Side-chain replacements in a nanobody directed at a Bacillus transcriptional regulator

A helical surface that mixes hydrophobic and charged side chains poses a double problem: a binder must cover the nonpolar groups while leaving the charges paired or in water. The site considered here, on the anaerobic benzoate catabolism transcriptional regulator from Bacillus, is such a surface.

Target sequence: MASKEFGLYIKILREEKGFHSQRALSSKIGVSNATIARIERGETSASYETLCKMADVFSIDYRDLVDKQDSFEEPKEMTLHEKLKMLNEGQLRKINQLLDELLKGK

Starting nanobody: DVQLVESGGGLVQPGGSLRLSCAASGFTFSDYYAGWFRQAPGKEREFIGTINGAGNPFWYAVSEKGRFTISRDNSKNTLYLQMNSLRPEDTAVYYCARISLDPDDDGSFYWGQGTLVTVSS

Folding the sequences together gives this model.
């Protein structure tokens, strides 16, 4: 889902990287001005291709942009990894035992 | 009319602290993200950090981690920057900004006039 917070993050990042207008960025990466404007206003999510192009011209790792976009979109549900992080040692041991039993039954 | 007026700059010794203020008027301050930038002589403007309308800091530049704190008081329409452990390389004109999503301005920021901070012995 698109997010105003990610749009703001992109706006600040391009300014810091010397792209002082939406046109400066859009021209450099070969997308329409409207595409950058919609992303910055949180009206649409940036596509994977657009994130990669931005990361290239910003000289940063595209995965940082992907992770940042994901962090601002409200999760619909917690991932398994996130759930496991909330468990204590005893709870993790029980989950691991359950997984071992399930894998044997395959 | 939208106005942003920075204050609190001045001369401070290395290792010292300073708090900058930015008085906002002409708009509903609490509805907007706001941020701080700085520009040292002969350099491009450099991002420091931003804070959402509710007063939760959103993002700081990595280089300023732990020394600078952004806050706001929406009842006074004021944005703050607390600077600790100041170094000579922090010498710059400091600007507050309202961060606009208005497409008519090609995504440009609205800036205050700046306040000078000089860190020197």

All structures, and all judgments of how a change affects binding, are computed rather than measured. Numbering is sequential along each chain, and residues are the nanobody's unless assigned to the target. Each design is made from and compared with the parent sequence, the best so far.

The first design combines Y33F, D106Y and F109L. Y33 in CDR1 touches target L8; in CDR3, D106 hydrogen-bonds to target S21 and Q22, and F109 covers target K11, I12 and E15. Predicted affinity decreases. No reliable binding geometry emerges, so the responsible replacement is unknown.

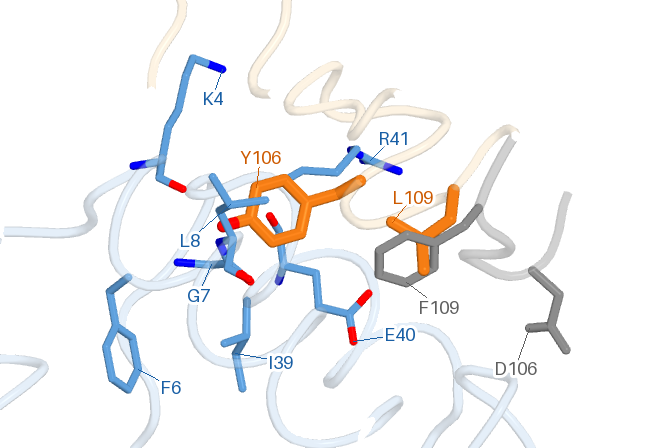
D106Y and F109L near target L8, E40 and R41, with old side chains gray, new ones orange and target residues blue. Dashes in these pictures mark polar contacts in a single prediction; some don't hold up in repeat predictions, and the text doesn't count them.

Y33L, W59V and F109Y come next, again altering the contacts with target L8, K11, I12 and E15, while W59 in CDR2 lies against target Y9 and I12. Predicted binding is weaker. The pose is uncertain, but exchanging two rings for smaller side chains may leave nonpolar surface uncovered.

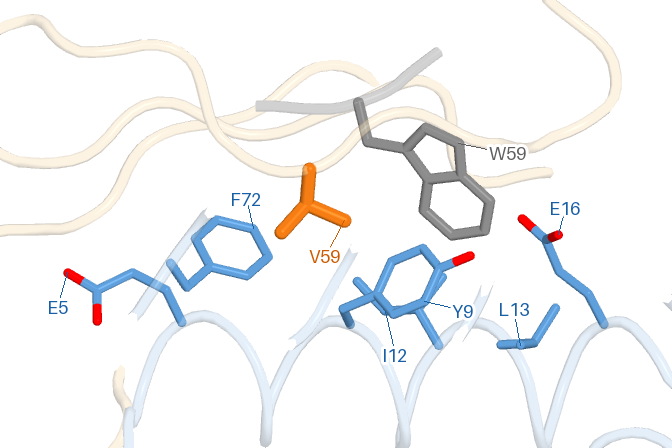
W59V beside target Y9, I12 and L13.

T50N, W59Y and I99V each replace a residue that touches target I12. The predicted effect is negative. The new contacts are unresolved, although a poorer combined fit around that isoleucine is plausible.

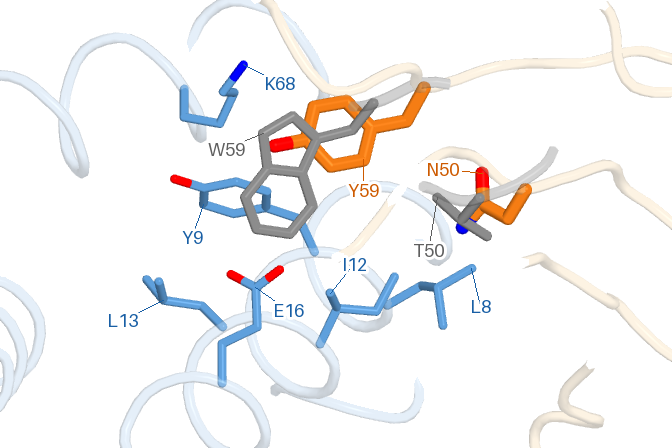
W59Y and T50N with target L8, Y9 and I12.

Another design pairs Y33W and F109S with L101M, whose leucine only grazes target K11, E40 and R41. The set is predicted to destabilize the complex and yields no dependable model. Serine probably cannot cover target I12 as the phenyl ring does.

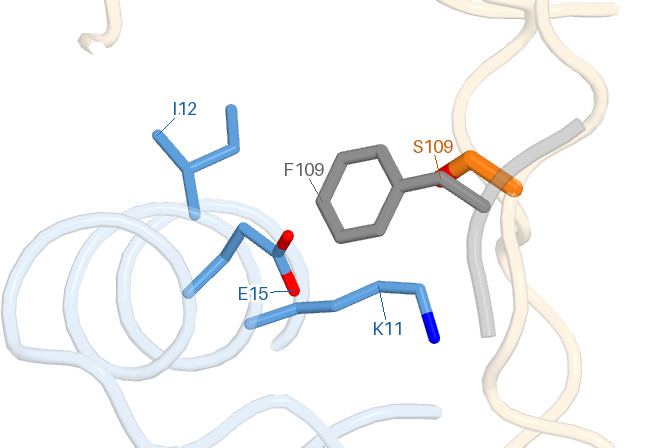
F109S facing target K11, I12 and E15.

Y33F and W59V return with G107W, at a glycine whose backbone hydrogen-bonds to target R14. Predicted affinity decreases. Tryptophan could crowd the CDR3 loop, but the pose is unsettled and either companion may contribute.

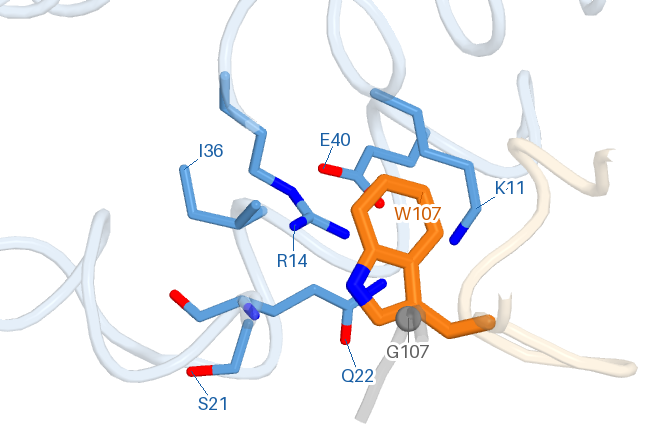
G107W near target K11, R14 and Q22.

N56R, L101A and G107S change, respectively, a residue without lasting contact, the marginal leucine and the glycine bonded to target R14. Predicted binding is about the same, and the parent sequence stays. A101 brushes target L8, while R56 and S107 hold no persistent contact, suggesting that the leucine and the glycine's bond are dispensable here.

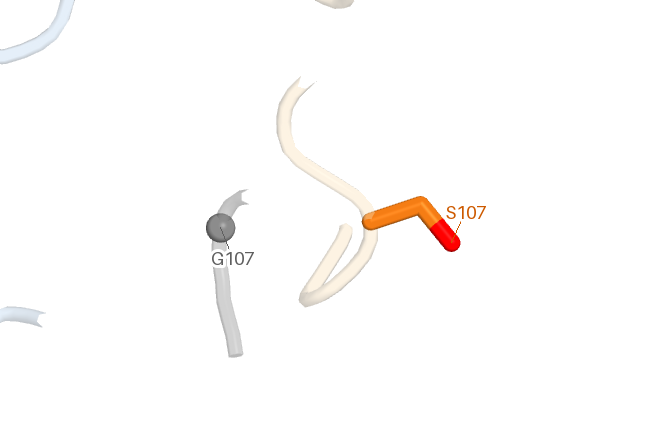
G107S, with no target residue close enough to draw.

F58V, W59Y and L101S replace the ring on target E5, the ring on target Y9 and I12, and the marginal leucine. Predicted affinity increases, and this design becomes the parent sequence. V58 now meets target L8, Y59 keeps the tryptophan's partners, and S101 has no regular partner. Pairing valine with leucine may suit the site better than setting a phenyl ring against glutamate, although no replacement is isolated.

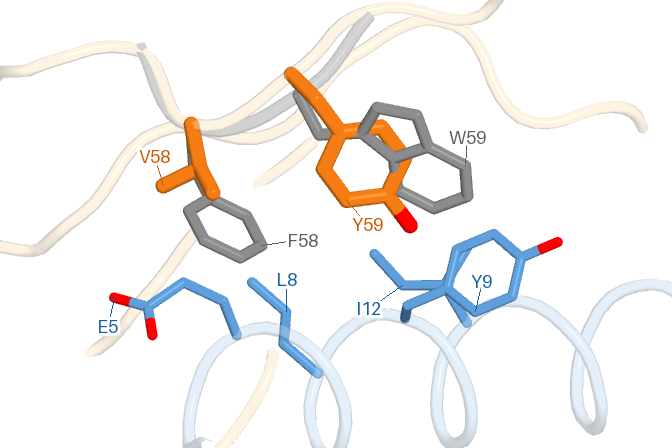
W59Y and F58V with target E5, L8, Y9 and I12.

T28D and S30N alter CDR1 residues without stable contacts, and T50Y alters the threonine on target I12. Predicted binding is much weaker. The nanobody cannot be placed reliably; tyrosine is probably too large for the threonine's space.

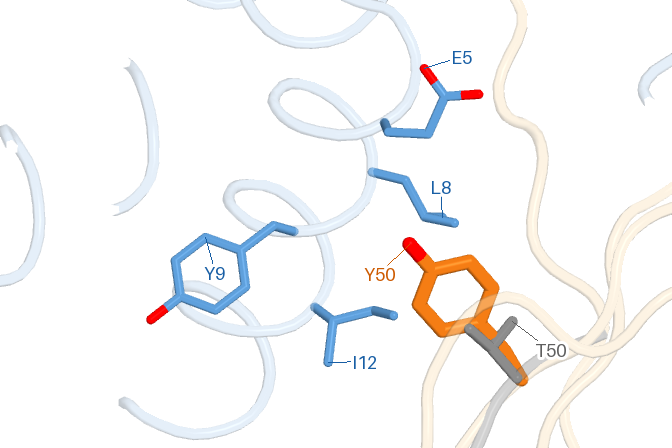
T50Y among target E5, L8, Y9 and I12.

S30W is then combined with P103Y and F109R, where proline touches target R41 and phenylalanine spans target K11, I12 and E15. The predicted effect is strongly negative, with no trustworthy pose. Arginine might pair with glutamate, but would likely be a poor neighbour for the lysine and isoleucine.

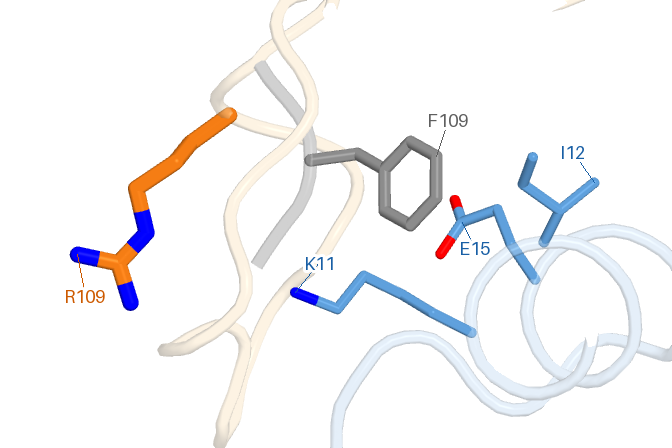
F109R beside target K11, I12 and E15.

F109E puts the opposite charge on that patch, alongside D31T at a noncontacting position. Predicted affinity decreases sharply. The geometry is undetermined, but losses with either charge suggest that this patch prefers a nonpolar cover.

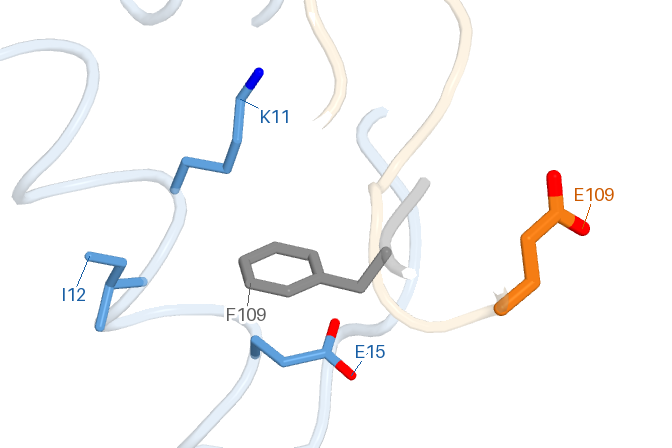
F109E with target K11, I12 and E15.

Y59V and F109H change two rings that share target I12. The pair is predicted to destabilize the complex greatly. No clear arrangement results, though both replacements reduce the hydrophobic surface offered to that residue, a likely cost.

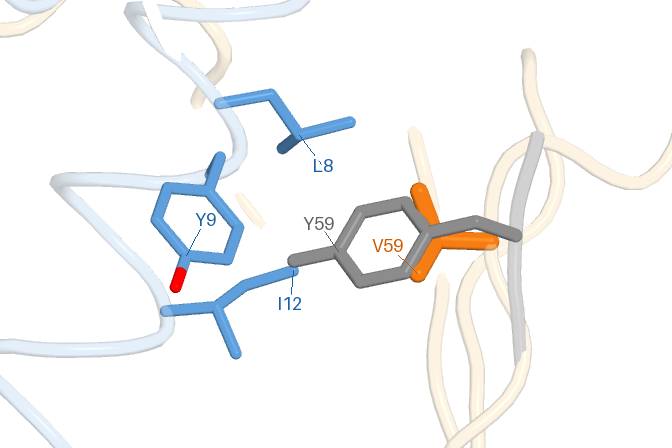
Y59V near target L8, Y9 and I12.

Y33F and V58I remove a hydroxyl and add a carbon at two residues touching target L8. Predicted binding is weaker. Without a credible pose, a need for the hydroxyl cannot be distinguished from crowding by isoleucine.

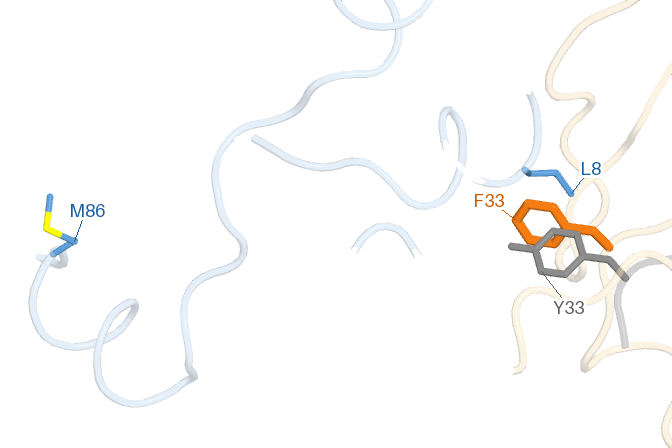
Y33F with target L8 and M86.

A54W enlarges a noncontacting residue, Y59W restores tryptophan against target Y9 and I12, and F109N replaces the ring over target K11, I12 and E15. Predicted affinity decreases greatly, and the contacts are undefined. Because the starting design accommodates W59, suspicion falls more on F109N or A54W.

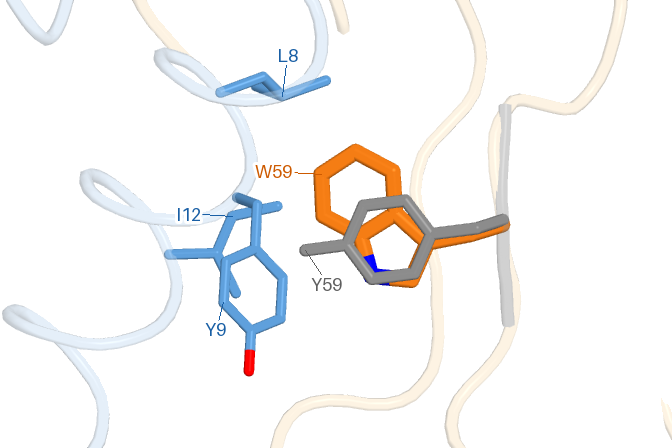
Y59W beside target L8, Y9 and I12.

S30R, Y33M and G107H involve a serine without a partner, the ring on target L8 and the glycine bonded to target R14. The predicted effect is large and negative. No orientation is well supported; the missing ring or extra bulk in CDR3 could be responsible.

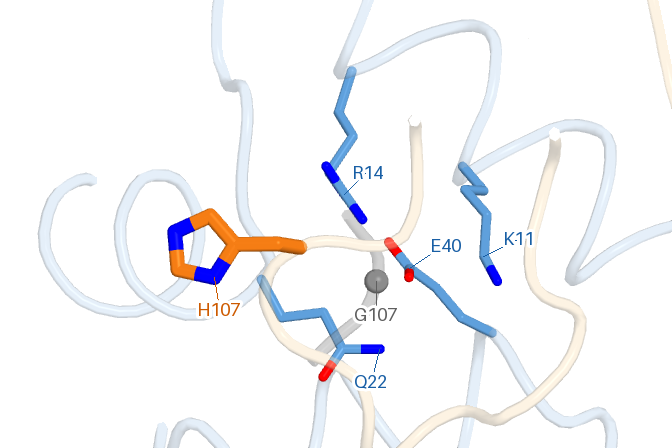
G107H near target K11, R14, Q22 and E40.

G53S and A54S add hydroxyls at CDR2 positions lacking regular contacts. Predicted affinity is essentially unchanged, and neither is carried forward. The pose shifts, S54 gains a backbone hydrogen bond with target N88, and N56 touches that residue and hydrogen-bonds to target M86 and Q91. These bonds may merely repay the cost of displacing water.

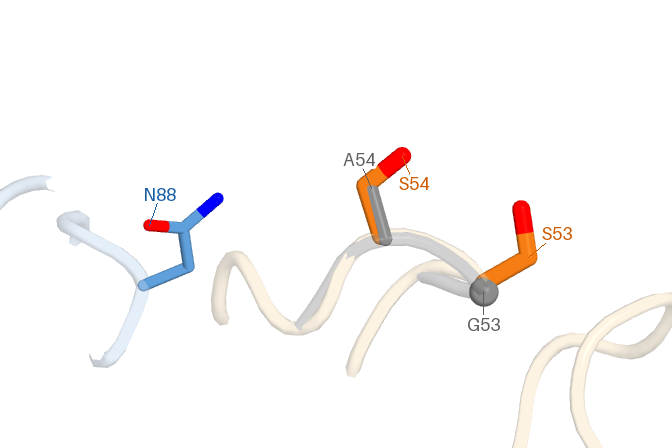
A54S and G53S with target N88.

S100W and G107T replace small CDR3 residues that make backbone hydrogen bonds with target K11 and R14, respectively. Predicted binding is far weaker. The bound structure is uncertain, but an indole and a branched side chain may prevent the loop from lying close to the target.

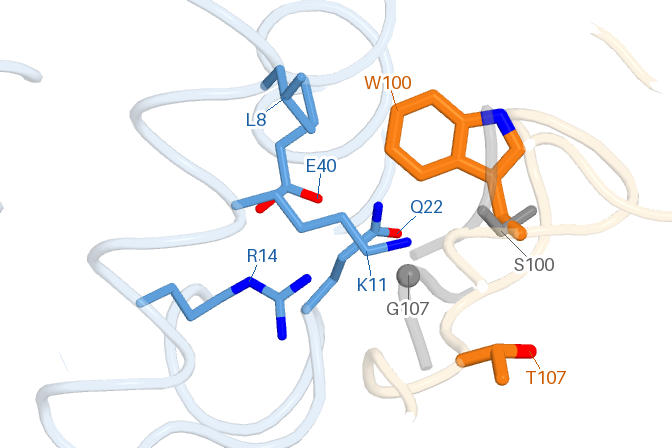
S100W and G107T near target L8, K11 and R14.

N56R, D102E and D104Q all affect residues with no sustained target contact. Predicted affinity increases greatly, making this the parent sequence. In a shifted pose, Q104 rests against target K11, E40 and R41, while R56 and E102 remain unengaged. Backbone hydrogen bonds with target K11 now involve I99, D105 and G107 instead of S100, and those from D106 to target Q22 and G107 to target R14 disappear. Removing a negative charge may let the loop approach target E40, although the three contributions are not separated.

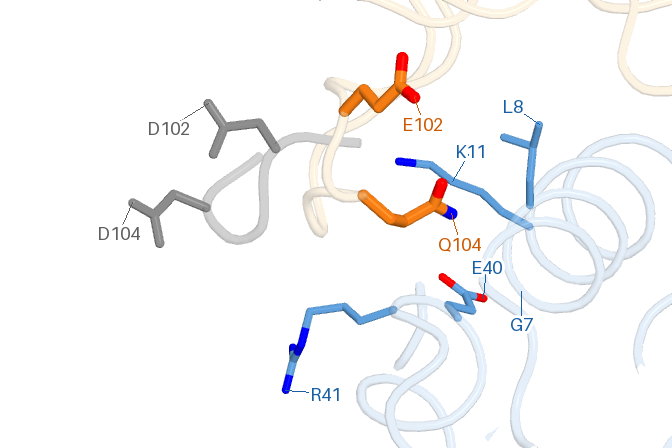
D104Q and D102E with target K11, E40 and R41.

T50N and I99L replace two β-branched residues on target I12; I99 also makes a backbone bond with target K11. They are predicted to destabilize the complex severely. N50 only skims target L8 and I12, L99 contacts target L8 instead of its predecessor's partners, and V58 moves from target L8 to F72. Loosened packing around target I12 is the likely cause.

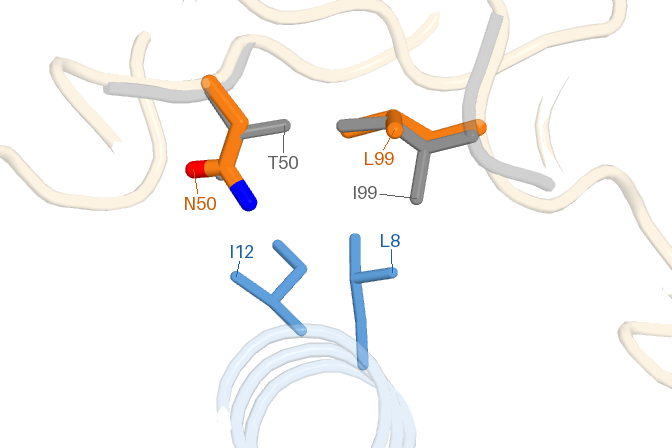
I99L and T50N beside target L8 and I12.

A34M and P103D change residues that have no consistent contact in the current parent sequence. Predicted binding is stronger, and both are kept. Neither new residue engages the target steadily, but Y33 gains contact with target K4 and E5, including a hydrogen bond to the glutamate. D105 and G107 lose their backbone bonds with target K11, and D106 leaves target Q22. The effect may be indirect, through loop shape; the contacts do not settle it.

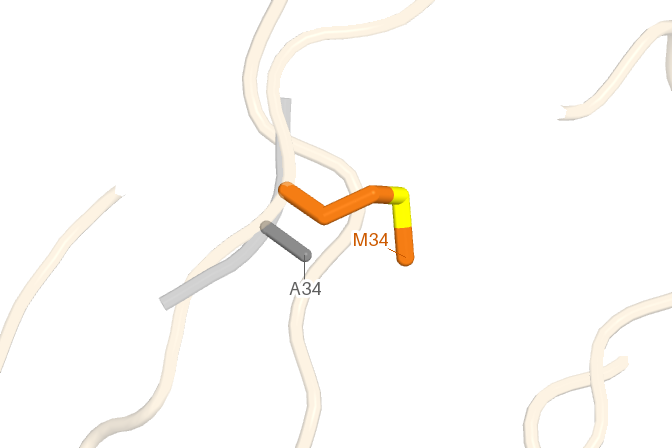
A34M, with no target residue near enough to be shown.

This last design is the best overall, with far stronger predicted binding than the start. It carries A34M, N56R, F58V, W59Y, L101S, D102E, P103D and D104Q.

Final nanobody: DVQLVESGGGLVQPGGSLRLSCAASGFTFSDYYMGWFRQAPGKEREFIGTINGAGRPVYYAVSEKGRFTISRDNSKNTLYLQMNSLRPEDTAVYYCARISSEDQDDGSFYWGQGTLVTVSS

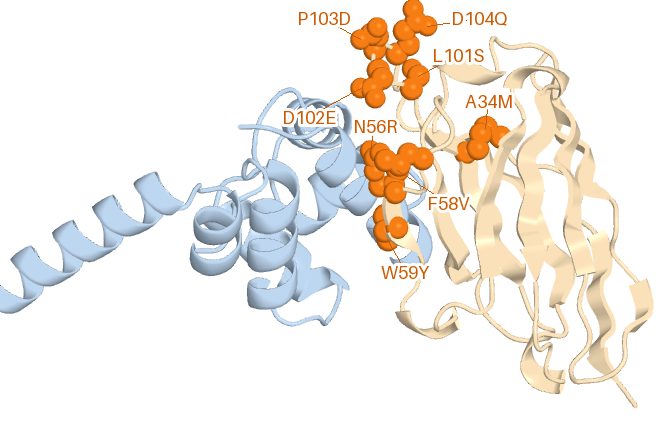
The final complex, with the target pale blue, the nanobody pale orange and side chains that differ from the start as orange spheres.

The predictions favor a closely fitted, largely nonpolar cover over target L8, Y9 and I12. In the final model, F47, T50, Y59, I99 and F109 surround target I12, while Y33, V58 and I99 meet target L8 and framework W111 lies on target E15. The preferred side chains are compact and β-branched at 50, 58 and 99, aromatic at 59, tyrosine at 33 and phenylalanine at 109. Every design that changes Y33, T50, I99 or F109 has weaker predicted binding, although none of these changes is tested alone.

Around that core, the predictions favor polar partners for the target's charges. In the final model, R56 forms a salt bridge with target E5 and D105 with target K11, neither evident in the stepwise comparisons, though D105 also lies near the like charge of target E40. S100 and S101 hydrogen-bond to target K4, and G107 and S108 make backbone bonds with target R14 and K11, respectively. Neutral glutamine at 104 accompanies the largest predicted gain, but is not among the final contacts. On this evidence, the changes to avoid are bulky residues at 50, 100 and 107, polar or charged residues at 109, and any that thin the packing around target I12.